# Reshaping a Helix Against an Acylphosphatase: A Residue-by-Residue Walkthrough

## The starting design and how it sits

The target is an acylphosphatase from Chloroflexota, one of a family of small enzymes that hydrolyze acyl phosphates. The binder is a 65-residue minibinder.

Target sequence: MVIRIPEARLHIRVTGRVQGVGFRSFVAQNAKALDLTGWVRNVGRDQVETVAEGRRENLEKFTQTVRMGPSVSDVREMDKEWEEPLGEFEIFKVRWI

Starting design: SIGEIIKILRPMKYLPMDIKDDLEMMIESGEITGEAAETAKEIIKILKKIINDLENQIKELKAQQ

Co-folded model of the target and the binder:
């Protein structure tokens, strides 16, 4: 098994009707399809937070996917920050608090 | 079109997946126990079946394109 340090790391927070609409599973499934590692969680009553590591090209696609969300969601606001990649995740998973 | 049907079906699996994960965590953390936990386990079985059935239907529709 070869473990690579990921090229990039992205931290995204979305606000809106993003809870109770399948947002976390949507994010996790799309992250896995893009070979990203990291996590996604609910924050408060109206936010979802995700951190992902992987190739920069795939993180840019991931950003567009998260901004879109599942069809029943409504992403009203999105904050995004590129961070130093740490290679800290082996998989992409849904987290709780 | 078949593509339009797939677009309707795909989002339907995500909410059951989130609910299933939340129930599993509530049981594992001890937030719910006893009779409530047993009821949650039965609901998880139903959600797993719904998710699996939706995945199979989407797979079948993709095969028809």
């Amino acid at each position: 098994m070869v473990i690579r340090i990921p090229e990039a790391r992205l931290h995204i927070r979305v606000t809106g009707r993003v809870q109770g609409v399948g947002f976390r599973s949507f994010v996790a499934q799309n992250a896995k399809a893009l070979d990203l590692t990291g996590w996604v969680r609910n924050v408060g009553r109206d936010q979802v937070e995700t951190v992902a590591e992987g190739r920069r090209e795939n993180l840019e696609k991931f950003t567009q996917t998260v901004r879109m969300g599942p069809s029943v969601s409504d992403v009203r606001e999105m904050d995004k920050e590129w961070e130093e990649p740490l290679g800290e995740f082996e998989i992409f998973k849904v987290r709780w608090i | 079109s078949i593509g339009e049907i797939i677009k309707i079906l795909r989002p339907m699996k995500y909410l059951p997946m989130d609910i299933k994960d939340d129930l599993e965590m509530m049981i594992e953390s001890g937030e719910i126990t006893g009779e409530a936990a047993e009821t949650a386990k039965e609901i998880i079985k139903i959600l797993k079946k719904i998710i699996n059935d939706l995945e199979n239907q989407i797979k079948e529709l993709k095969a028809q394109q």

Every structure and every binding effect described here is a computer prediction; none has been measured.

The binder lays its helix 1 against the target. Binder L15 packs on target G20 and V21, while binder Y14 covers G22, S25, F26 and Q29. Binder D18 forms a salt bridge with target R24 and hydrogen bonds around F23, R24 and S25. Further along, binder D21 and M25 pack on target W96, and D22 reaches both R24 and W96. Binder K13 hydrogen-bonds to Q29, and M17 rests on S25.

Each mutant below is compared with the reference, meaning the best design so far. At first, that is the starting design.

## P11Q

Problem: Binder P11, on helix 1, makes only marginal contact with target S71. What happens when a polar glutamine replaces this proline?

Solution: The modelled interface improves, and Q11 joins the reference. The new side chain packs on target P70 and S71 and hydrogen-bonds to S71, both to its backbone and to its side chain. A likely reason is that glutamine offers polar groups that proline's side chain lacks.

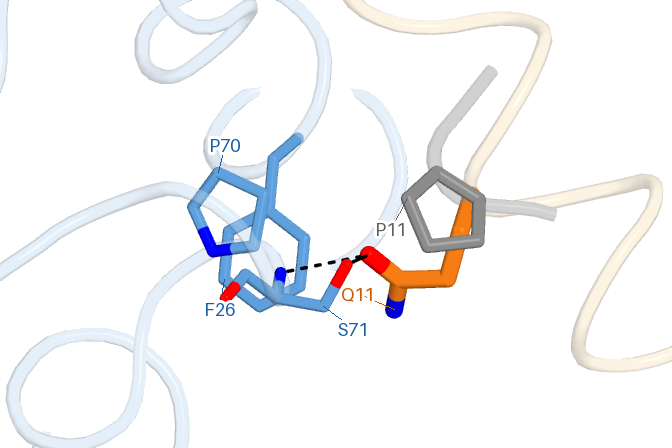
Close-up of P11Q near target F26, P70 and S71, with the old side chain gray, the new one orange and the target's residues blue. Dashes in these pictures mark polar contacts in a single prediction; some don't hold up in repeat predictions, and the text doesn't count them.

## M17K

Problem: Binder M17 packs on target S25 and Q29 from the middle of helix 1. Can a lysine, long but charged, take its place?

Solution: The mutant is predicted to bind much more weakly, so M17 stays. The model does not place the mutant reliably, so its contacts cannot be read. Perhaps a positive charge is a poor substitute for a nonpolar side chain here.

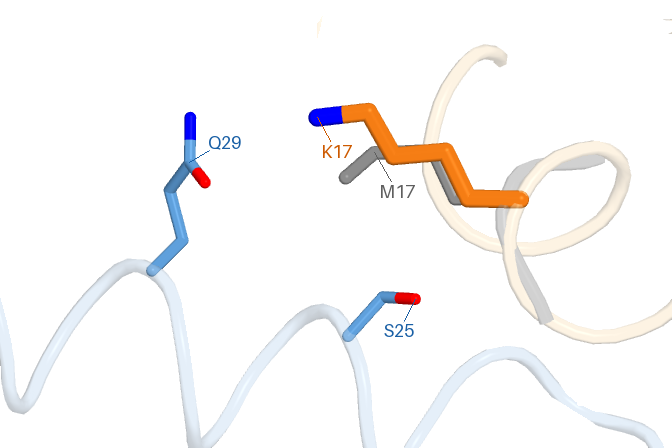
Close-up of M17K, with target S25 and Q29.

## M25F

Problem: Binder M25 packs on target W96. Does an aromatic ring do this job better or worse than methionine's flexible chain?

Solution: The calculation favors the change, and F25 enters the reference. The contact list is the same before and after: residue 25 packs on W96. The gain may come from the kind of contact, since two aromatic side chains now meet.

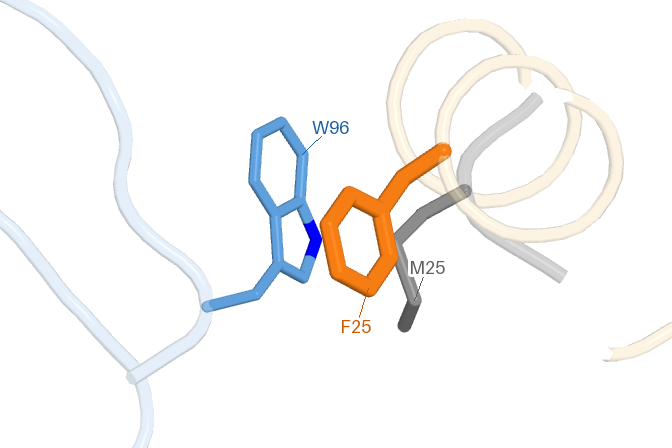
Close-up of M25F beside target W96.

## K7Q

Problem: Binder K7 sits on helix 1 with no steady contact to the target. Does trading its charge for a neutral glutamine matter?

Solution: Predicted binding is essentially unchanged, and the reference keeps K7. Neither side chain holds a steady contact with the target, which fits the flat result.

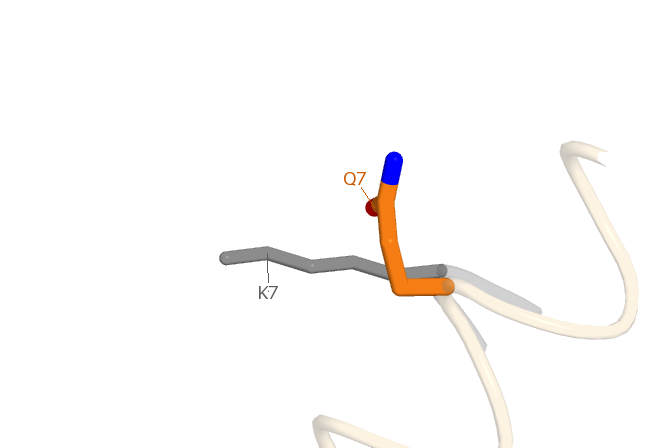
Close-up of K7Q, with no target residue close enough to be drawn.

## L15E/D21A

Problem: Two helix 1 positions change together. Binder L15 packs on target G20, V21 and G22, and becomes an acid; binder D21 packs on W96, and becomes a small alanine. How does the pair fare?

Solution: The modelled interface deteriorates badly, and neither change is kept. No trustworthy placement emerges for this mutant, so there are no new contacts to interpret. The pair alone cannot show which change does the harm.

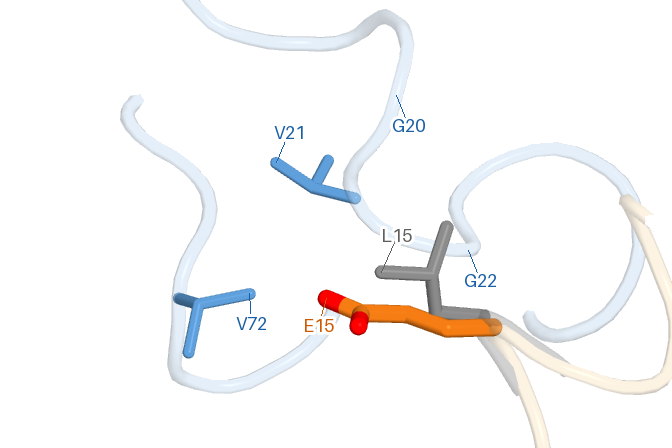
Close-up of L15E, with target G20, V21, G22 and V72.

## K13H

Problem: Binder K13 now only grazes target Q29. Would histidine, shorter and ring-shaped, serve better or worse?

Solution: The mutant is predicted to bind worse, and K13 remains. Yet H13 does form a hydrogen bond to Q29, a contact the reference holds only marginally. The contacts therefore do not explain the loss.

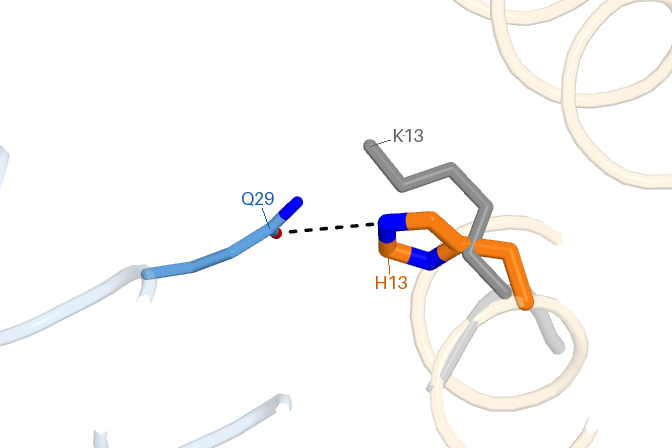
Close-up of K13H, with target Q29.

## M12Q/L15E

Problem: Glutamate returns at binder position 15, this time with M12Q, a change at a helix 1 residue that has no steady target contact. What does this combination do?

Solution: The calculation strongly disfavors it, and both changes are dropped. E15 still packs on target V21 but loses G20 and G22, while Q11 shifts its packing from S71 to V72. A charged side chain is probably a poor match for nonpolar V21, though M12Q may also contribute. Residue 12 gains no steady contact.

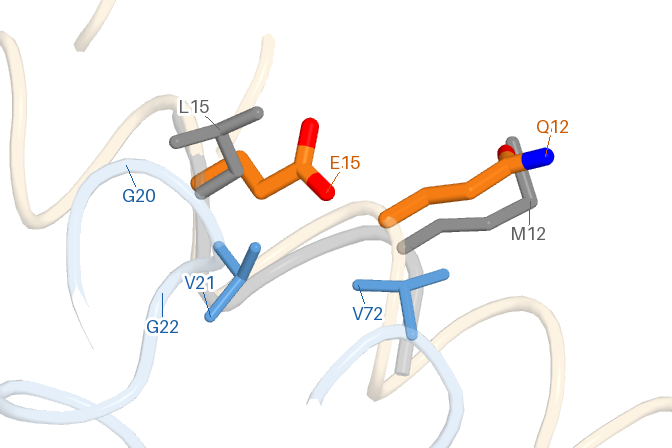
Close-up of L15E and M12Q, with target G20, V21, G22 and V72.

## D18N

Problem: Binder D18 packs on target G22 and R24, forms a salt bridge with R24, and hydrogen-bonds around F23, R24 and S25. Asparagine is almost the same size but has no charge. Is shape enough?

Solution: Predicted binding weakens greatly, so D18 stays. The mutant has no dependable modelled position, and its contacts cannot be compared. The lost negative charge is a plausible cause, because asparagine cannot form a salt bridge with R24.

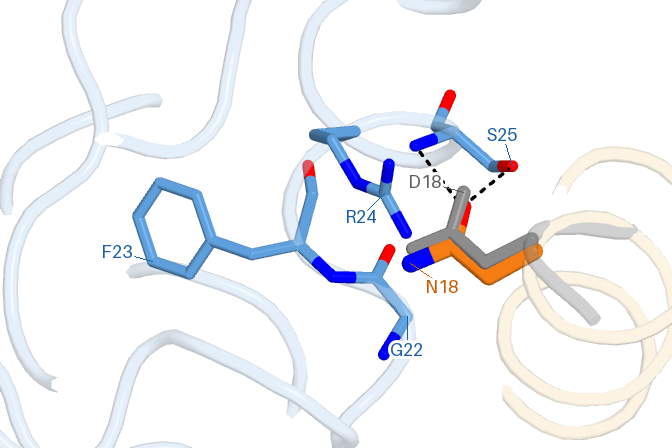
Close-up of D18N, with target G22, F23, R24 and S25.

## Y14P

Problem: Binder Y14 packs on target G22, S25, F26 and Q29. What if proline stands there instead?

Solution: The modelled interface is far poorer, and Y14 is retained. Again the prediction gives no pose worth trusting. Proline removes the aromatic ring and generally fits badly inside a helix, so either effect could be at work.

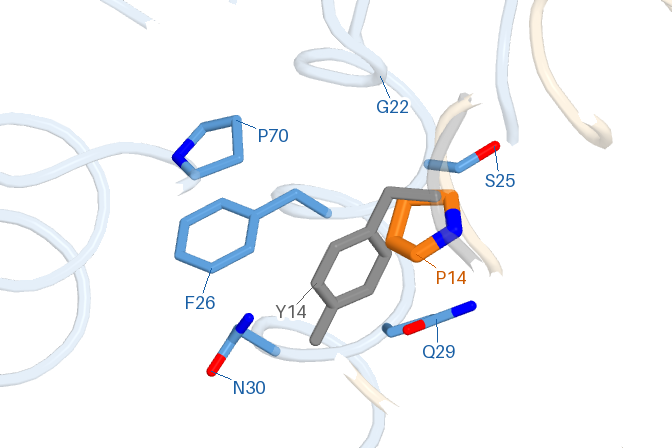
Close-up of Y14P, with target G22, S25, F26, Q29, N30 and P70.

## K7Q/L15E

Problem: Here L15E is paired with K7Q, which on its own leaves the prediction about level. How does the double mutant compare?

Solution: It is predicted to bind more weakly, and the reference does not change. E15 keeps its packing on target V21 but gives up G20 and G22, while Q7 still has no steady contact. Since K7Q alone is neutral, L15E is the likely source of the loss, in keeping with a charge replacing a nonpolar side chain.

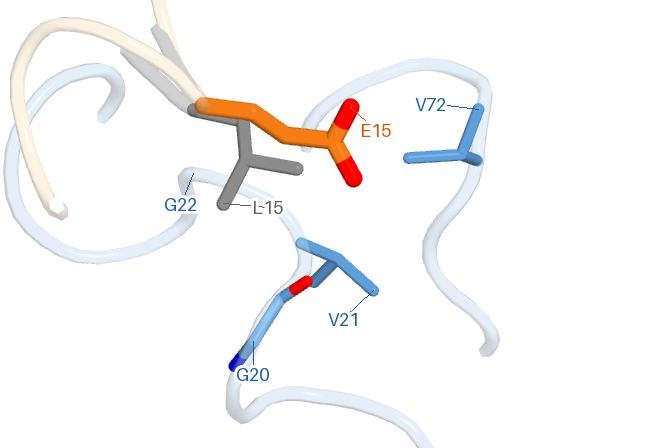
Close-up of L15E, with target G20, V21, G22 and V72.

## K41R/E42K

Problem: These two changes lie on helix 2, where neither K41 nor E42 has a steady contact with the target. One keeps its charge and the other reverses it. Does the interface notice?

Solution: The calculation sees no real difference, and neither change is adopted. R41 and K42 make no steady target contact either, so the level result is unsurprising.

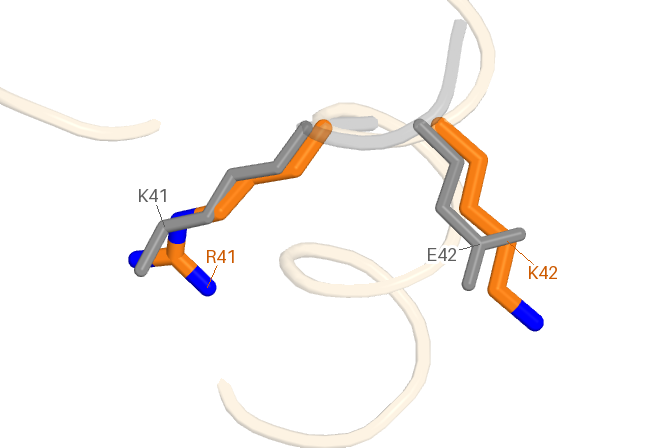
Close-up of K41R and E42K, with no target residue close enough to be drawn.

## K13E/F25Y

Problem: Binder K13, at the edge of target Q29, becomes an acid, while F25, packed on W96, gains a hydroxyl as tyrosine. What is the joint effect?

Solution: The pair is disfavored by the calculation, so K13 and F25 stay. E13 loses even the marginal contact with Q29, whereas Y25 still packs on W96. The two changes are not separated here, so the blame cannot be assigned.

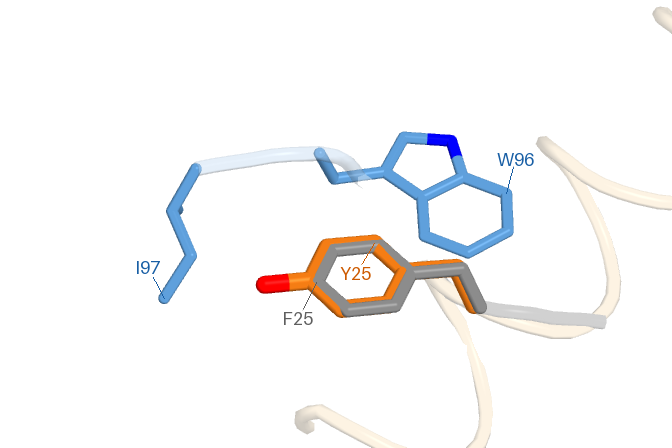
Close-up of F25Y, with target W96 and I97.

## D18E

Problem: Glutamate keeps the negative charge of binder D18 on a longer side chain. Does the added length help or hurt beside target R24?

Solution: The mutant is predicted to bind worse, and D18 holds its place. E18 preserves the salt bridge with R24 and most of the hydrogen bonding, but its side chain no longer bonds to the side chain of S25. Nearby, binder L15 loses G20 and M17 loses S25. The extra length may disturb this close fit.

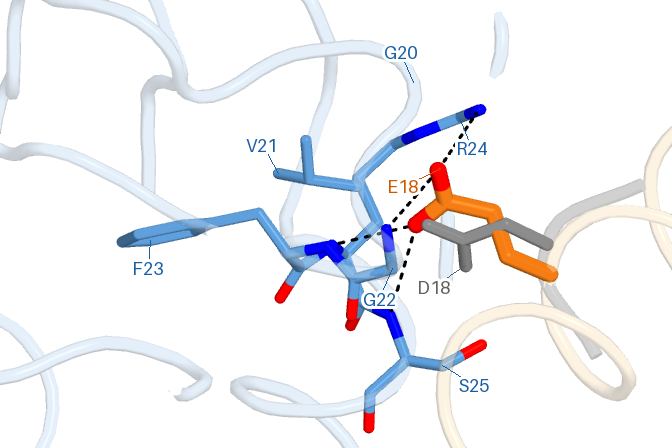
Close-up of D18E, with target G20, V21, G22, F23, R24 and S25.

## K7Q/D21A

Problem: D21A appears again, now with K7Q rather than L15E. Binder D21 packs on target W96. Does alanine suit that spot?

Solution: The modelled interface improves, and the reference now carries Q7 and A21. A21 still packs on W96, although L15 loses its contact with G22. With K7Q neutral by itself, D21A probably brings the gain, perhaps because a small nonpolar side chain suits the tryptophan better than a charged one.

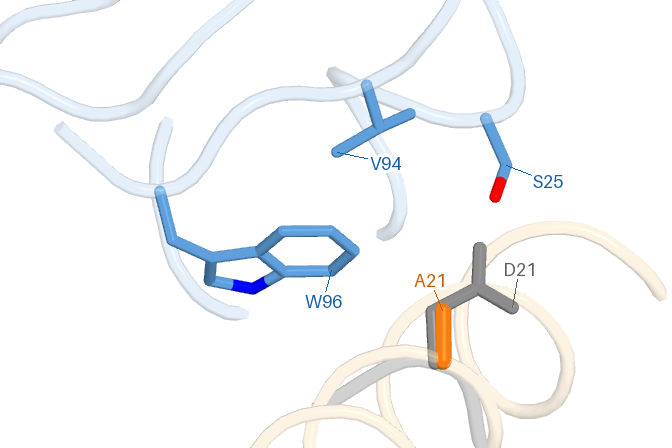
Close-up of D21A, with target S25, V94 and W96.

## K13R/F25W

Problem: Binder K13 becomes arginine, keeping its positive charge, and F25 becomes the larger aromatic tryptophan. What do they do together?

Solution: The double mutant is predicted to bind more tightly, and R13 and W25 join the reference. R13 hydrogen-bonds to target Q29, and W25 packs on W96. The larger aromatic surface may help, but the two changes are never tested apart, so the credit stays shared.

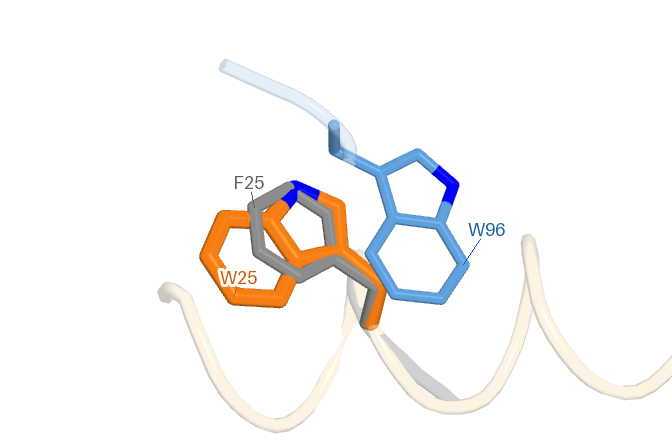
Close-up of F25W beside target W96.

## Y14L

Problem: Leucine is nonpolar like much of tyrosine's side chain, but has no ring or hydroxyl. Can it replace binder Y14?

Solution: Predicted binding weakens, and Y14 stays. L14 still packs on target G22, S25 and F26 but loses Q29, and the backbone hydrogen bond from binder D18 to S25 disappears as well. Leucine's smaller reach is a reasonable explanation.

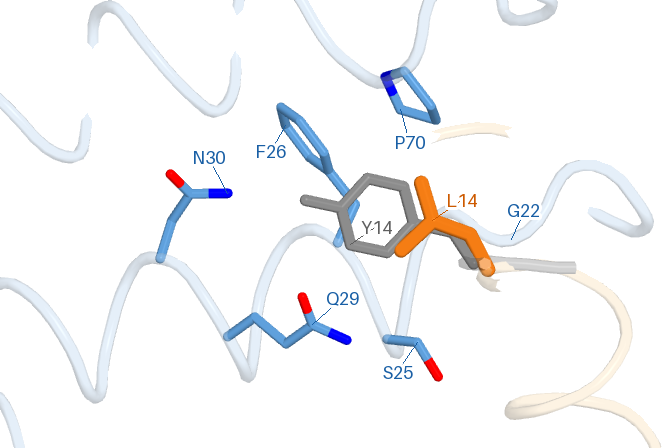
Close-up of Y14L, with target G22, S25, F26, Q29, N30 and P70.

## The final design

The best design is the reference after K13R/F25W. It carries K7Q, P11Q, K13R, D21A and M25W relative to the start, and the calculation favors it by a large margin. Its modelled interface is a confident one.

Final design: SIGEIIQILRQMRYLPMDIKADLEWMIESGEITGEAAETAKEIIKILKKIINDLENQIKELKAQQ

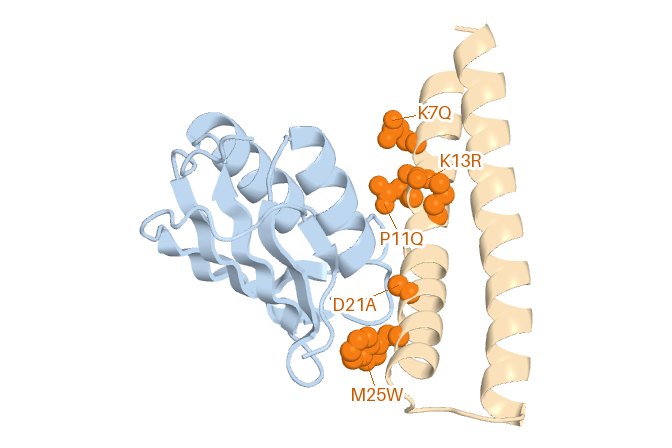
The whole final complex, with the target pale blue, the binder pale orange and the side chains that differ from the start shown as orange spheres.

## What this target wants from a binder

The predictions favor a single helix whose positions 11 to 25 carry the interface. Position 18 wants aspartate: the uncharged asparagine and the longer glutamate both fare worse beside target R24. Position 14 wants tyrosine, with leucine and proline both disfavored over G22, S25, F26 and Q29.

Position 15 should stay nonpolar against G20, V21 and G22, since every mutant carrying glutamate there loses ground. Position 17 favors methionine over lysine, the only alternative tried. Near P70 and S71, a polar glutamine at position 11 is preferred to proline.

Around W96, the predictions favor an aromatic residue at position 25. Phenylalanine improves on methionine; tryptophan looks promising, but arrives together with K13R. Alanine at position 21 is probably better than aspartate, while D22 keeps its contacts with R24 and W96 throughout the accepted designs.

Position 13 remains uncertain. Arginine appears only in a favorable pair, glutamate only in an unfavorable one, and histidine is disfavored despite bonding to Q29. Changes at positions without steady target contact, such as 7, 41 and 42, shift the prediction little.